A nanobody on the LexA DNA-binding domain, one step at a time

The target is the DNA-binding domain of a LexA repressor protein from Phyllobacterium. LexA is best known for holding DNA-damage response genes in check.

Target sequence: MFENDEIEERAKRLIAASPALAREIVRQYDPKPKRLTERQQQALDLLKAYQDEQNGDPLTYKEAAEALGCSSTAAFYMLHRLQARGHVEIEPHQRRSIILKAA

The binder is a nanobody, a single antibody domain that reaches its target mostly through three loops, CDR1, CDR2 and CDR3.

Starting design: QVQLQESGGGLVQAGGSLRLSCTVSGRISRFSTMGWFRQAAGKGREFVAAMDSFFESTYHTDSVKGRFTISKDSAKNTMYLQMNSLKPEDTAVYYCAHMNGAFNPDSPELYKNWGQGTQVTVSS

Co-folded model of the target and the binder:
């Protein structure tokens, strides 16, 4: 049976032999952000507008709650929904942990 | 610093109308909400109506829907509450207030700046 390195090398050769397959594999491993509900889109729009009024740094949870106009708990759940759909990245254990992804 | 000043309160007969004004001084985010709250004697502050500037949406508590209308005049930095078909139970001190964002405009704890209040008294 093949070792893990050999399996990886075979995958690279398959990708190199098919540009269409390569594009599809990149799509799957770095998928585009998923569609948002209307409420989730409103949240993202508010967060981006708030960040633009600031200096463009990643937001804190407190700043995100203020930008949305909701409790810290509601902001937490909304941010995780946005992350699950690929629009937000949350860095664990960082004060400024909320990174809004470009479209 | 944001400062808010209410005016337009007074005594009115039931069925009558009043228009409250809230004049804003200082800088506020264009992505914020202005709200009206009221406090009757012996009670907590109750949400009445709000308007957010980002989505341009208005919100009213059920007991005033259809009777009260919130509006603004951006050139004068003034928000209004038109109160029609007033009832004795509308008697309260009315406060305008300001918060960032738009999502929970009925939560008084989210509002950072408050006016001093204006008394509205509706006699039967």
């Amino acid at each position: 049976m093949f070792e893990n390195d050999e399996i990886e090398e075979r995958a690279k050769r398959l990708i190199a032999a098919s540009p269409a397959l390569a594009r599809e594999i990149v799509r799957q491993y770095d998928p585009k952000p998923k569609r948002l509900t209307e409420r989730q889109q409103q949240a993202l729009d508010l967060l981006k507008a708030y960040q633009d009024e600031q200096n463009g740094d990643p937001l804190t949870y407190k700043e995100a709650a203020e930008a949305l106009g909701c409790s810290s708990t509601a902001a937490f759940y909304m941010l995780h929904r946005l992350q699950a759909r690929g629009h937000v990245e949350i860095e664990p254990h960082q004060r400024r942990s909320i990174i809004l992804k470009a479209a | 610093q944001v400062q808010l000043q209410e005016s337009g309160g007074g005594l009115v007969q039931a069925g009558g109308s009043l228009r409250l004004s809230c004049t804003v001084s200082g800088r506020i985010s264009r992505f914020s909400t202005m709200g009206w709250f009221r406090q009757a004697a012996g009670k907590g502050r109750e949400f009445v109506a709000a308007m957010d500037s980002f989505f341009e949406s208005t919100y009213h508590t059920d007991s005033v829907k259809g009777r009260f209308t919130i509006s603004k005049d951006s050139a004068k930095n003034t928000m209004y509450l038109q109160m029609n078909s007033l009832k004795p139970e509308d008697t309260a001190v009315y406060y305008c207030a300001h918060m960032n964002g738009a999502f929970n405009p009925d939560s008084p704890e989210l509002y950072k700046n408050w006016g001093q209040g204006t008394q509205v008294t509706v006699s039967s």

Residues are numbered sequentially along each chain. No experiment has checked any of what follows: structures and outcomes alike are computed.

How does the starting design sit? In the model, it covers target helices carrying Arg39 to Glu53 and Glu66 to Leu68, plus the loop at Gly69 to Ser71. From CDR1, the binder's Ser29 hydrogen-bonds to the target's Glu53, and Phe31 lies on Ala49 and Glu53. From CDR2, Phe54 and Phe55 cover Asp45, Leu46, Ala49 and Gln42. CDR3 goes deepest: Phe103 nestles among Arg39, Gln42, Ala43, Leu46 and Leu68, while backbone hydrogen bonds tie Ala102, Phe103 and Asn104 to Leu68 and Gly69. Met99 touches Gly69, and Leu110 touches Cys70.

At each step, mutations are made to the parent, the best design so far.

1. The binder's Asn104 sits in CDR3, bonded through its backbone to the target's Gly69 and resting on Cys70. What follows from asparagine 104 to aspartate? Prediction: the modelled interface deteriorates sharply, and the parent stays. The model no longer places the loop with confidence, so no new contacts can be read. The mutation swaps a neutral side chain for a negatively charged one of similar size, so charge is the likely culprit.

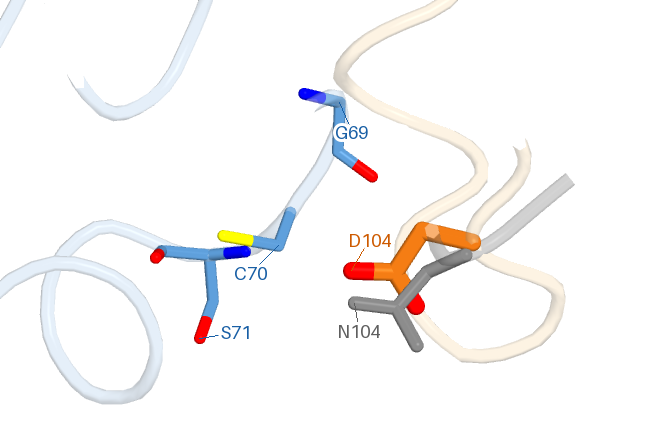
Asparagine 104 to aspartate, laid onto the earlier pose, near the target's Gly69, Cys70 and Ser71; the old side chain is gray, the new one orange and the target blue. Here and below, any dashes link polar atoms that lie close in one sampled model; the description keeps to bonds found in a majority of the models.

2. Now three mutations together: phenylalanine 31 to isoleucine in CDR1, with serine 53 to aspartate and phenylalanine 55 to tyrosine in CDR2. Do they help? Prediction: the modelled interface improves, and this becomes the parent. Ile31 still rests on the target's Ala49 and Glu53. Tyr55 keeps its packing on Gln42 and Leu46 and adds a hydrogen bond to the backbone of Gln42, perhaps because tyrosine is both aromatic and polar. Position 53 has no steady contact before or after. Elsewhere, Arg30, Asn100 and Gly101 gain contacts with Glu53 or Glu66, while Asn104 leaves Cys70. The three mutations cannot be credited separately.

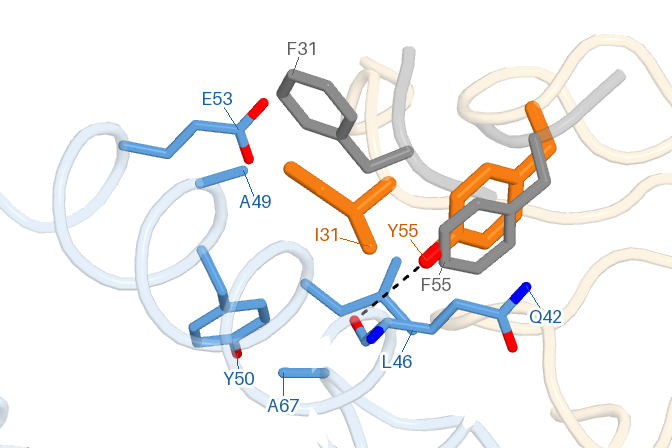
Phenylalanine 31 to isoleucine and phenylalanine 55 to tyrosine, near the target's Gln42, Leu46, Ala49, Tyr50, Glu53 and Ala67.

3. What if three neighbours in CDR3 change at once: alanine 102 to glutamate, phenylalanine 103 to leucine and asparagine 104 to tyrosine? Prediction: a sharp deterioration of the modelled interface, so the parent stays. In the parent, Ala102 touches the target's Leu46, Phe103 fills the space between Arg39 and Leu68, and all three residues hold backbone bonds to Leu68 or Gly69. The variant has no reliable placement. Changing size and charge side by side may be too much here, but the step cannot say which mutation matters most.

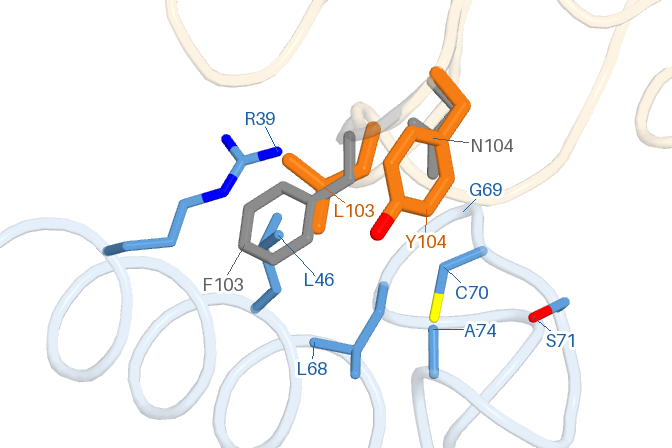
Phenylalanine 103 to leucine and asparagine 104 to tyrosine, laid onto the earlier pose, near the target's Arg39, Leu46, Leu68, Gly69 and Cys70.

4. Can the central ring carry one extra hydroxyl? The only mutation is phenylalanine 103 to tyrosine. Prediction: the modelled interface again deteriorates sharply, and the parent stays. Phe103 packs on the target's Arg39, Gln42, Ala43, Leu46 and Leu68, yet with tyrosine the model loses confidence in the whole arrangement. The ring is still there, so the likely problem is the added polar group, which suits nonpolar Ala43, Leu46 and Leu68 poorly.

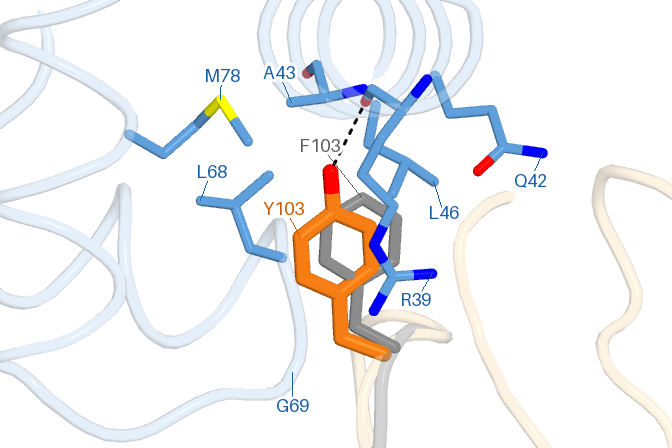
Phenylalanine 103 to tyrosine, near the target's Arg39, Gln42, Ala43, Leu46 and Leu68.

5. Asn100, in CDR3, leans on the target's Glu66, with Glu53 nearby. What does asparagine 100 to arginine do? Prediction: the modelled interface improves, and the arginine joins the parent. Arg100 packs on Tyr50 and Glu66 and forms a salt bridge with Glu53. Because this mutation stands alone, the gain is its own, and a positive charge facing two acidic residues is a sensible explanation. Asn104 returns to Cys70, while Arg30 gives up its backbone bond to Glu53.

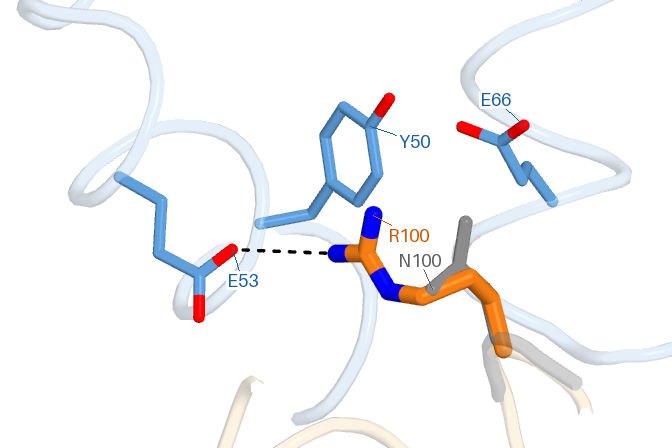
Asparagine 100 to arginine, near the target's Tyr50, Glu53 and Glu66.

6. Consider serine 29 to arginine and isoleucine 31 to histidine in CDR1, with phenylalanine 103 to valine in CDR3. How does the trio fare? Prediction: badly; the modelled interface deteriorates sharply and the parent stays. Ser29 had bonded to the target's Glu53, Ile31 had covered Ala49, Tyr50, Glu53 and Ala67, and Phe103 had filled its usual place. None of this can be traced in the variant, whose position is uncertain. Valine is much smaller than phenylalanine and may leave space unfilled, though the other two mutations could also be to blame.

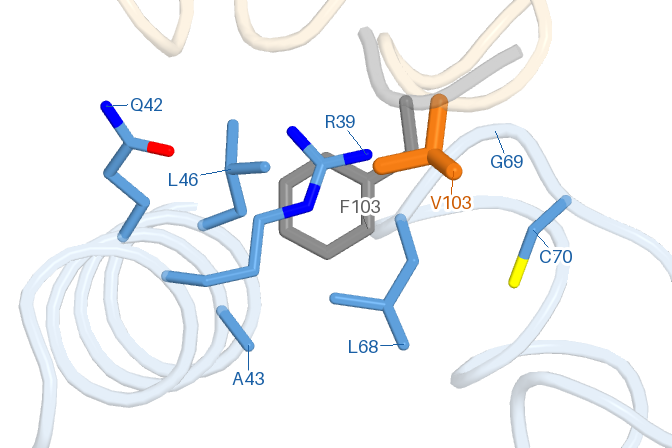
Phenylalanine 103 to valine, laid onto the earlier pose, near the target's Arg39, Gln42, Ala43, Leu46 and Leu68.

7. What happens with isoleucine 31 back to phenylalanine, plus arginine 100 to threonine? Prediction: the modelled interface deteriorates, though less drastically, and the parent stays. Phe31 gains the target's Leu46 but gives up Ala67. Thr100 still touches Glu66 but loses Tyr50 and, being uncharged, the salt bridge with Glu53. Arg30 forms a salt bridge with Glu53 instead, while the bonds from Ser29 to Glu53 and Gly101 to Glu66 disappear. Perhaps the one new bond does not repay those lost; the two mutations remain entangled.

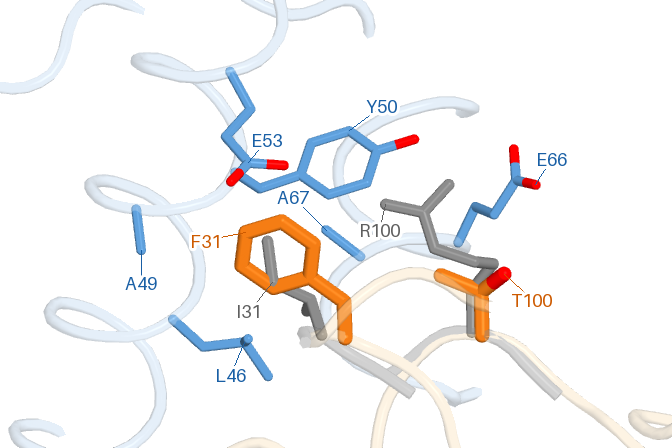
Isoleucine 31 to phenylalanine and arginine 100 to threonine, near the target's Leu46, Ala49, Tyr50, Glu53, Glu66 and Ala67.

8. Next come serine 29 to aspartate, tyrosine 55 to threonine and phenylalanine 103 to tyrosine. Does the combination hold? Prediction: no, the modelled interface deteriorates sharply, and the parent stays. The parent's contacts at these positions, with the target's Glu53, Gln42 and the surroundings of Phe103, cannot be followed into a trustworthy pose. Tyrosine 103 alone gave a similar collapse earlier, so it may suffice to explain this one; the other two mutations go untested.

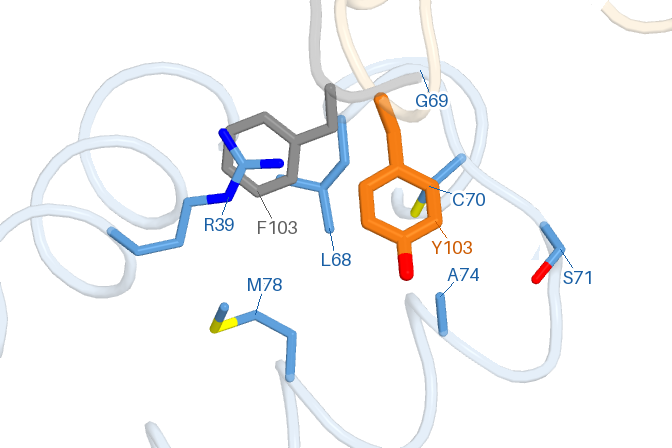
Phenylalanine 103 to tyrosine, laid onto the earlier pose, near the target's Arg39, Leu68, Gly69, Cys70 and Ser71.

9. What if serine 29 to glycine empties one spot while leucine 110 to phenylalanine fills another? Prediction: the modelled interface deteriorates, and the parent stays. Phe110 keeps the target's Cys70 and adds Ser71. Gly29, lacking a side chain, hardly meets Glu53 and loses the hydrogen bond, which may be part of the cost. Arg30 does offer Glu53 a backbone bond, but Ile31 moves off Glu53 to Leu46, and Asn104 trades its packing on Cys70 for a bond to the backbone of Gly69.

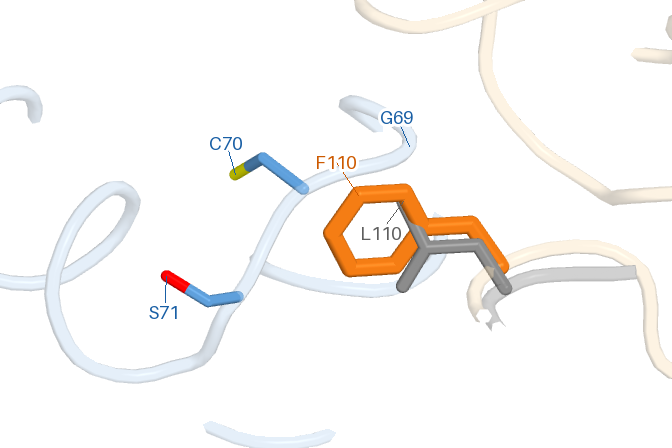
Leucine 110 to phenylalanine, near the target's Gly69, Cys70 and Ser71.

10. Take serine 32 to aspartate in CDR1, aspartate 52 to asparagine in CDR2 and leucine 110 to arginine in CDR3. What then? Prediction: the modelled interface suffers a sharp deterioration, so the parent stays. Residues 32 and 52 had no steady contact with the target, whereas Leu110 rested on Cys70. With no dependable pose, the contacts do not show which mutation does the harm. Placing a charged arginine where a nonpolar leucine sat is one possible cause.

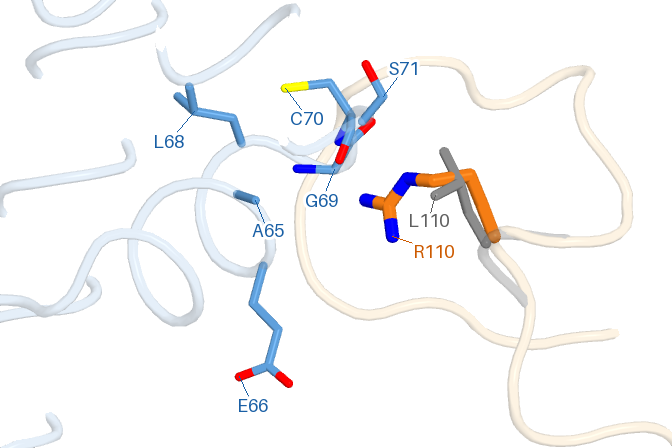
Leucine 110 to arginine, laid onto the earlier pose, near the target's Ala65, Glu66, Leu68, Gly69, Cys70 and Ser71.

11. Suppose tyrosine 55 returns to phenylalanine and methionine 99 becomes lysine: methionine 99 to lysine, tyrosine 55 to phenylalanine. Better or worse? Prediction: the modelled interface improves, and both mutations enter the parent. Phe55 packs on the target's Gln42 and Leu46, where Tyr55 had lately held only Gln42. Lys99 replaces Met99's packing on Gly69 with a hydrogen bond to that residue's backbone, something a polar side chain can do and methionine does poorly. Some bonds go: Phe103's backbone bond to Arg39, and Asn104's contacts with Gly69 and Cys70. The gain belongs to the pair.

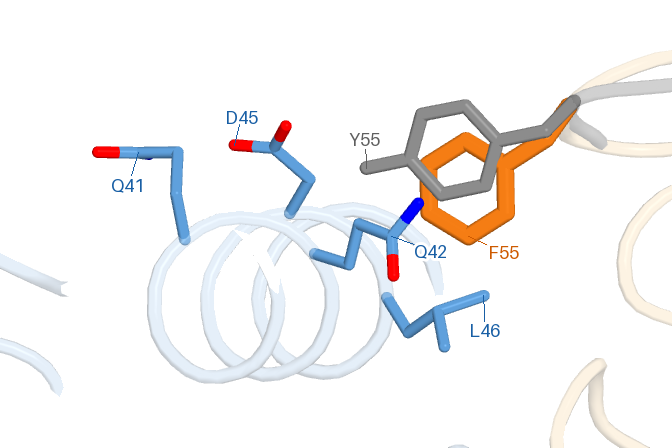
Tyrosine 55 to phenylalanine, near the target's Gln41, Gln42, Asp45 and Leu46.

12. Ala102 touches the target's Leu46 and shares a backbone bond with Leu68. Does alanine 102 to proline matter? Prediction: the modelled interface is essentially unchanged, and the parent stays. Pro102 keeps Leu46 but loses the bond to Leu68. Ile31 shifts too, gaining Leu46 and leaving Glu53 and Ala67. Proline is still small and nonpolar, which may be why the loss is tolerated.

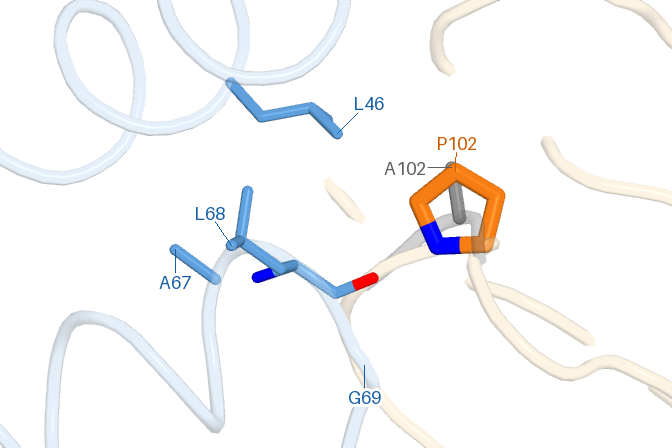
Alanine 102 to proline, near the target's Leu46, Ala67, Leu68 and Gly69.

13. What do serine 29 to lysine and phenylalanine 103 to aspartate do together? Prediction: the modelled interface deteriorates sharply, leaving the parent in place. Ser29's bond to the target's Glu53 and Phe103's broad packing both vanish into an uncertain pose. Aspartate is small and charged, a poor stand-in for a nonpolar ring beside Leu46 and Leu68, and that probably weighs heavily. Lysine 29 cannot be judged separately.

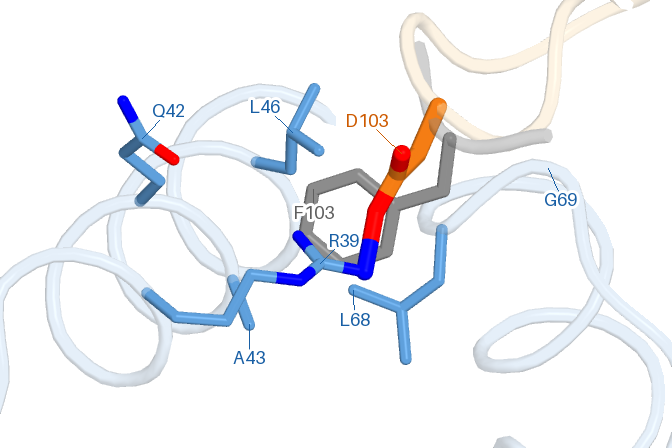
Phenylalanine 103 to aspartate, near the target's Arg39, Gln42, Ala43, Leu46, Leu68 and Gly69.

14. Gly101 shares a backbone bond with the target's Glu66. Is there room for a side chain, with glycine 101 to histidine? Prediction: apparently not, as the modelled interface deteriorates sharply and the parent stays. The pose is no longer reliable, and the bond to Glu66 goes with it. This mutation acts alone, and histidine's bulk where glycine had none is the likely reason.

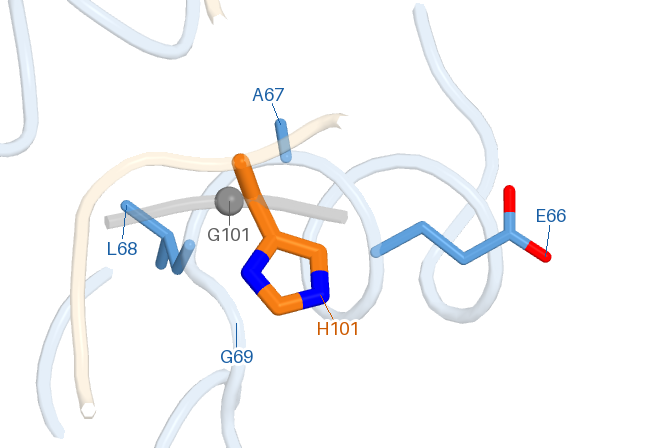
Glycine 101 to histidine, near the target's Glu66, Ala67, Leu68 and Gly69.

15. How does the parent take phenylalanine 55 to leucine, lysine 99 to leucine and arginine 100 to proline? Prediction: the modelled interface deteriorates sharply, and the parent stays. Leu55 keeps the target's Gln42 but loses Leu46. Leu99 has only a faint touch on Gly69, since its nonpolar side chain cannot hydrogen-bond as lysine's did. Pro100 keeps Glu66 but not Tyr50 or the salt bridge with Glu53. New backbone bonds from Arg30 to Glu53 and Asn104 to Gly69 do not rescue it, and the blame stays shared.

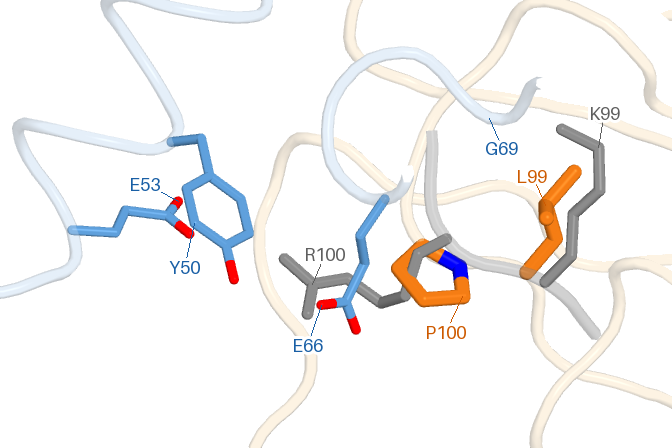
Arginine 100 to proline and lysine 99 to leucine, near the target's Tyr50, Glu53, Glu66 and Gly69.

16. What of serine 29 to aspartate, phenylalanine 55 to tyrosine and alanine 102 to glycine? Prediction: a sharp deterioration in the modelled interface, and no change of parent. Tyr55 actually gains hydrogen bonds, to the target's Asp45 and the backbone of Gln42. Against that, Asp29 sits near Glu53, where two negative charges should repel. Gly102 has only slight contact with Leu46 and Leu68, and Lys99 loses its bond to Gly69. The trio is not separated.

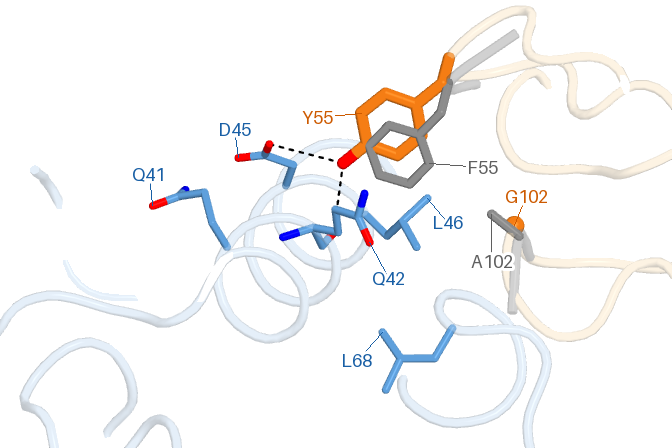
Phenylalanine 55 to tyrosine and alanine 102 to glycine, near the target's Gln41, Gln42, Asp45, Leu46 and Leu68.

17. Can arginine 100 to proline be paired with leucine 110 to phenylalanine? Prediction: the modelled interface stays about level, and so does the parent. Pro100 gives up the target's Tyr50 and the salt bridge with Glu53, keeping Glu66. Phe110 holds Cys70 and adds Ser71, its larger surface perhaps offsetting part of the loss. Lys99 now packs on Gly69 rather than bonding to its backbone. The salt bridge, then, helps but is not indispensable in every context.

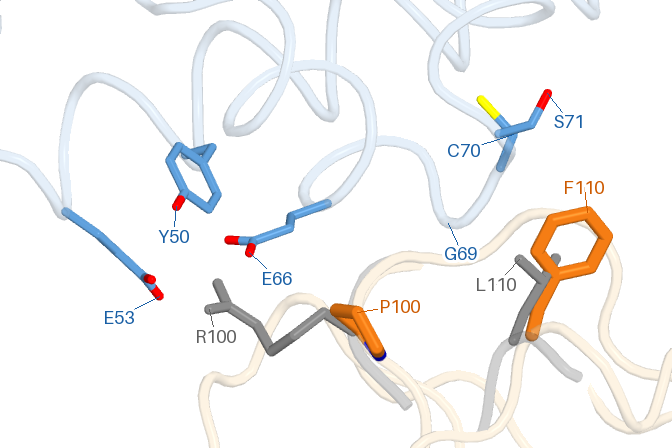
Arginine 100 to proline and leucine 110 to phenylalanine, near the target's Tyr50, Glu53, Glu66, Gly69, Cys70 and Ser71.

18. Finally, what becomes of phenylalanine 55 to serine with alanine 102 to glutamate? Prediction: the modelled interface deteriorates sharply, and the parent stays. Ser55, small and polar, finds no steady contact where Phe55 had covered the target's Gln42 and Leu46, a likely part of the damage. Glu102 keeps both the packing on Leu46 and the backbone bond to Leu68, so its own contacts show no fault. Yet Lys99 loses its bond to Gly69 and Leu110 leaves Cys70, and the mutations are not tested apart.

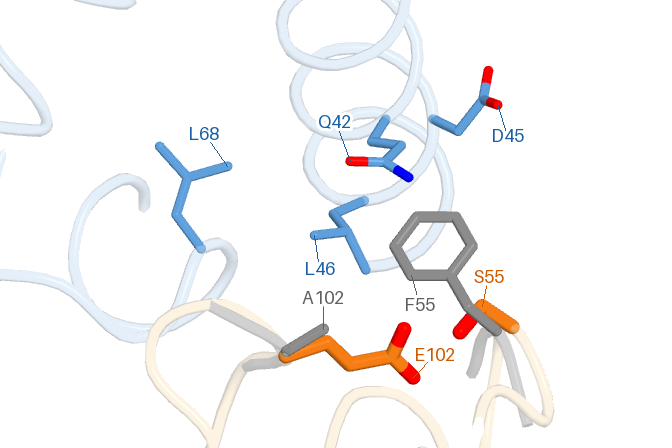
Alanine 102 to glutamate and phenylalanine 55 to serine, near the target's Gln42, Asp45, Leu46 and Leu68.

The best design overall is therefore the parent from step 11, predicted to be far better than the start. It differs by phenylalanine 31 to isoleucine, serine 53 to aspartate, methionine 99 to lysine and asparagine 100 to arginine.

Final design: QVQLQESGGGLVQAGGSLRLSCTVSGRISRISTMGWFRQAAGKGREFVAAMDDFFESTYHTDSVKGRFTISKDSAKNTMYLQMNSLKPEDTAVYYCAHKRGAFNPDSPELYKNWGQGTQVTVSS

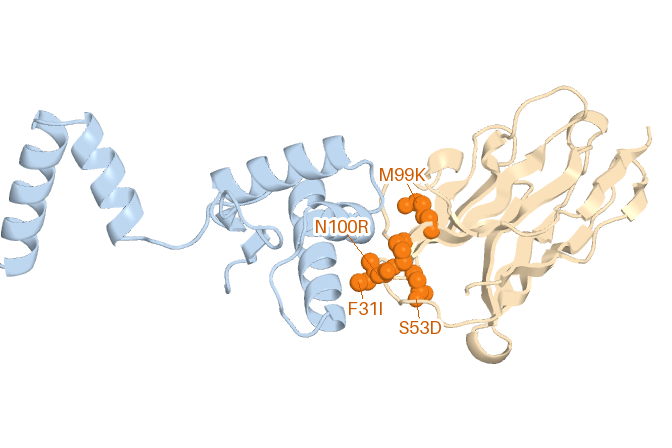
The whole final complex, target pale blue and binder pale orange, with the side chains that differ from the start as orange spheres.

What does this target want from a binder? Above all, the predictions favor phenylalanine at 103, set among the target's Arg39, Gln42, Ala43, Leu46 and Leu68. Tyrosine fails there on its own, and leucine, valine and aspartate fail in company. Around it, the loop favors glycine at 101, a small residue at 102 (alanine, with proline about equal) and asparagine at 104, where aspartate alone does harm.

Over Leu46 and Gln42, position 55 favors an aromatic ring; phenylalanine and tyrosine both appear in improved designs, while leucine, serine and threonine appear only in losing combinations. Phe54 packs alongside but is never varied. Near acidic Glu53 and Glu66, arginine at 100 is a clear gain over asparagine, though proline is tolerated once beside phenylalanine 110. Serine suits 29, where every replacement comes in a losing combination, and an added negative charge looks especially unwise. Isoleucine at 31 and lysine at 99 belong to winning groups, so their separate worth is unproven. At 110, a nonpolar side chain facing Cys70 seems the safer choice. What to avoid, then, is polarity or charge at 103, bulk at 101, and negative charge facing Glu53.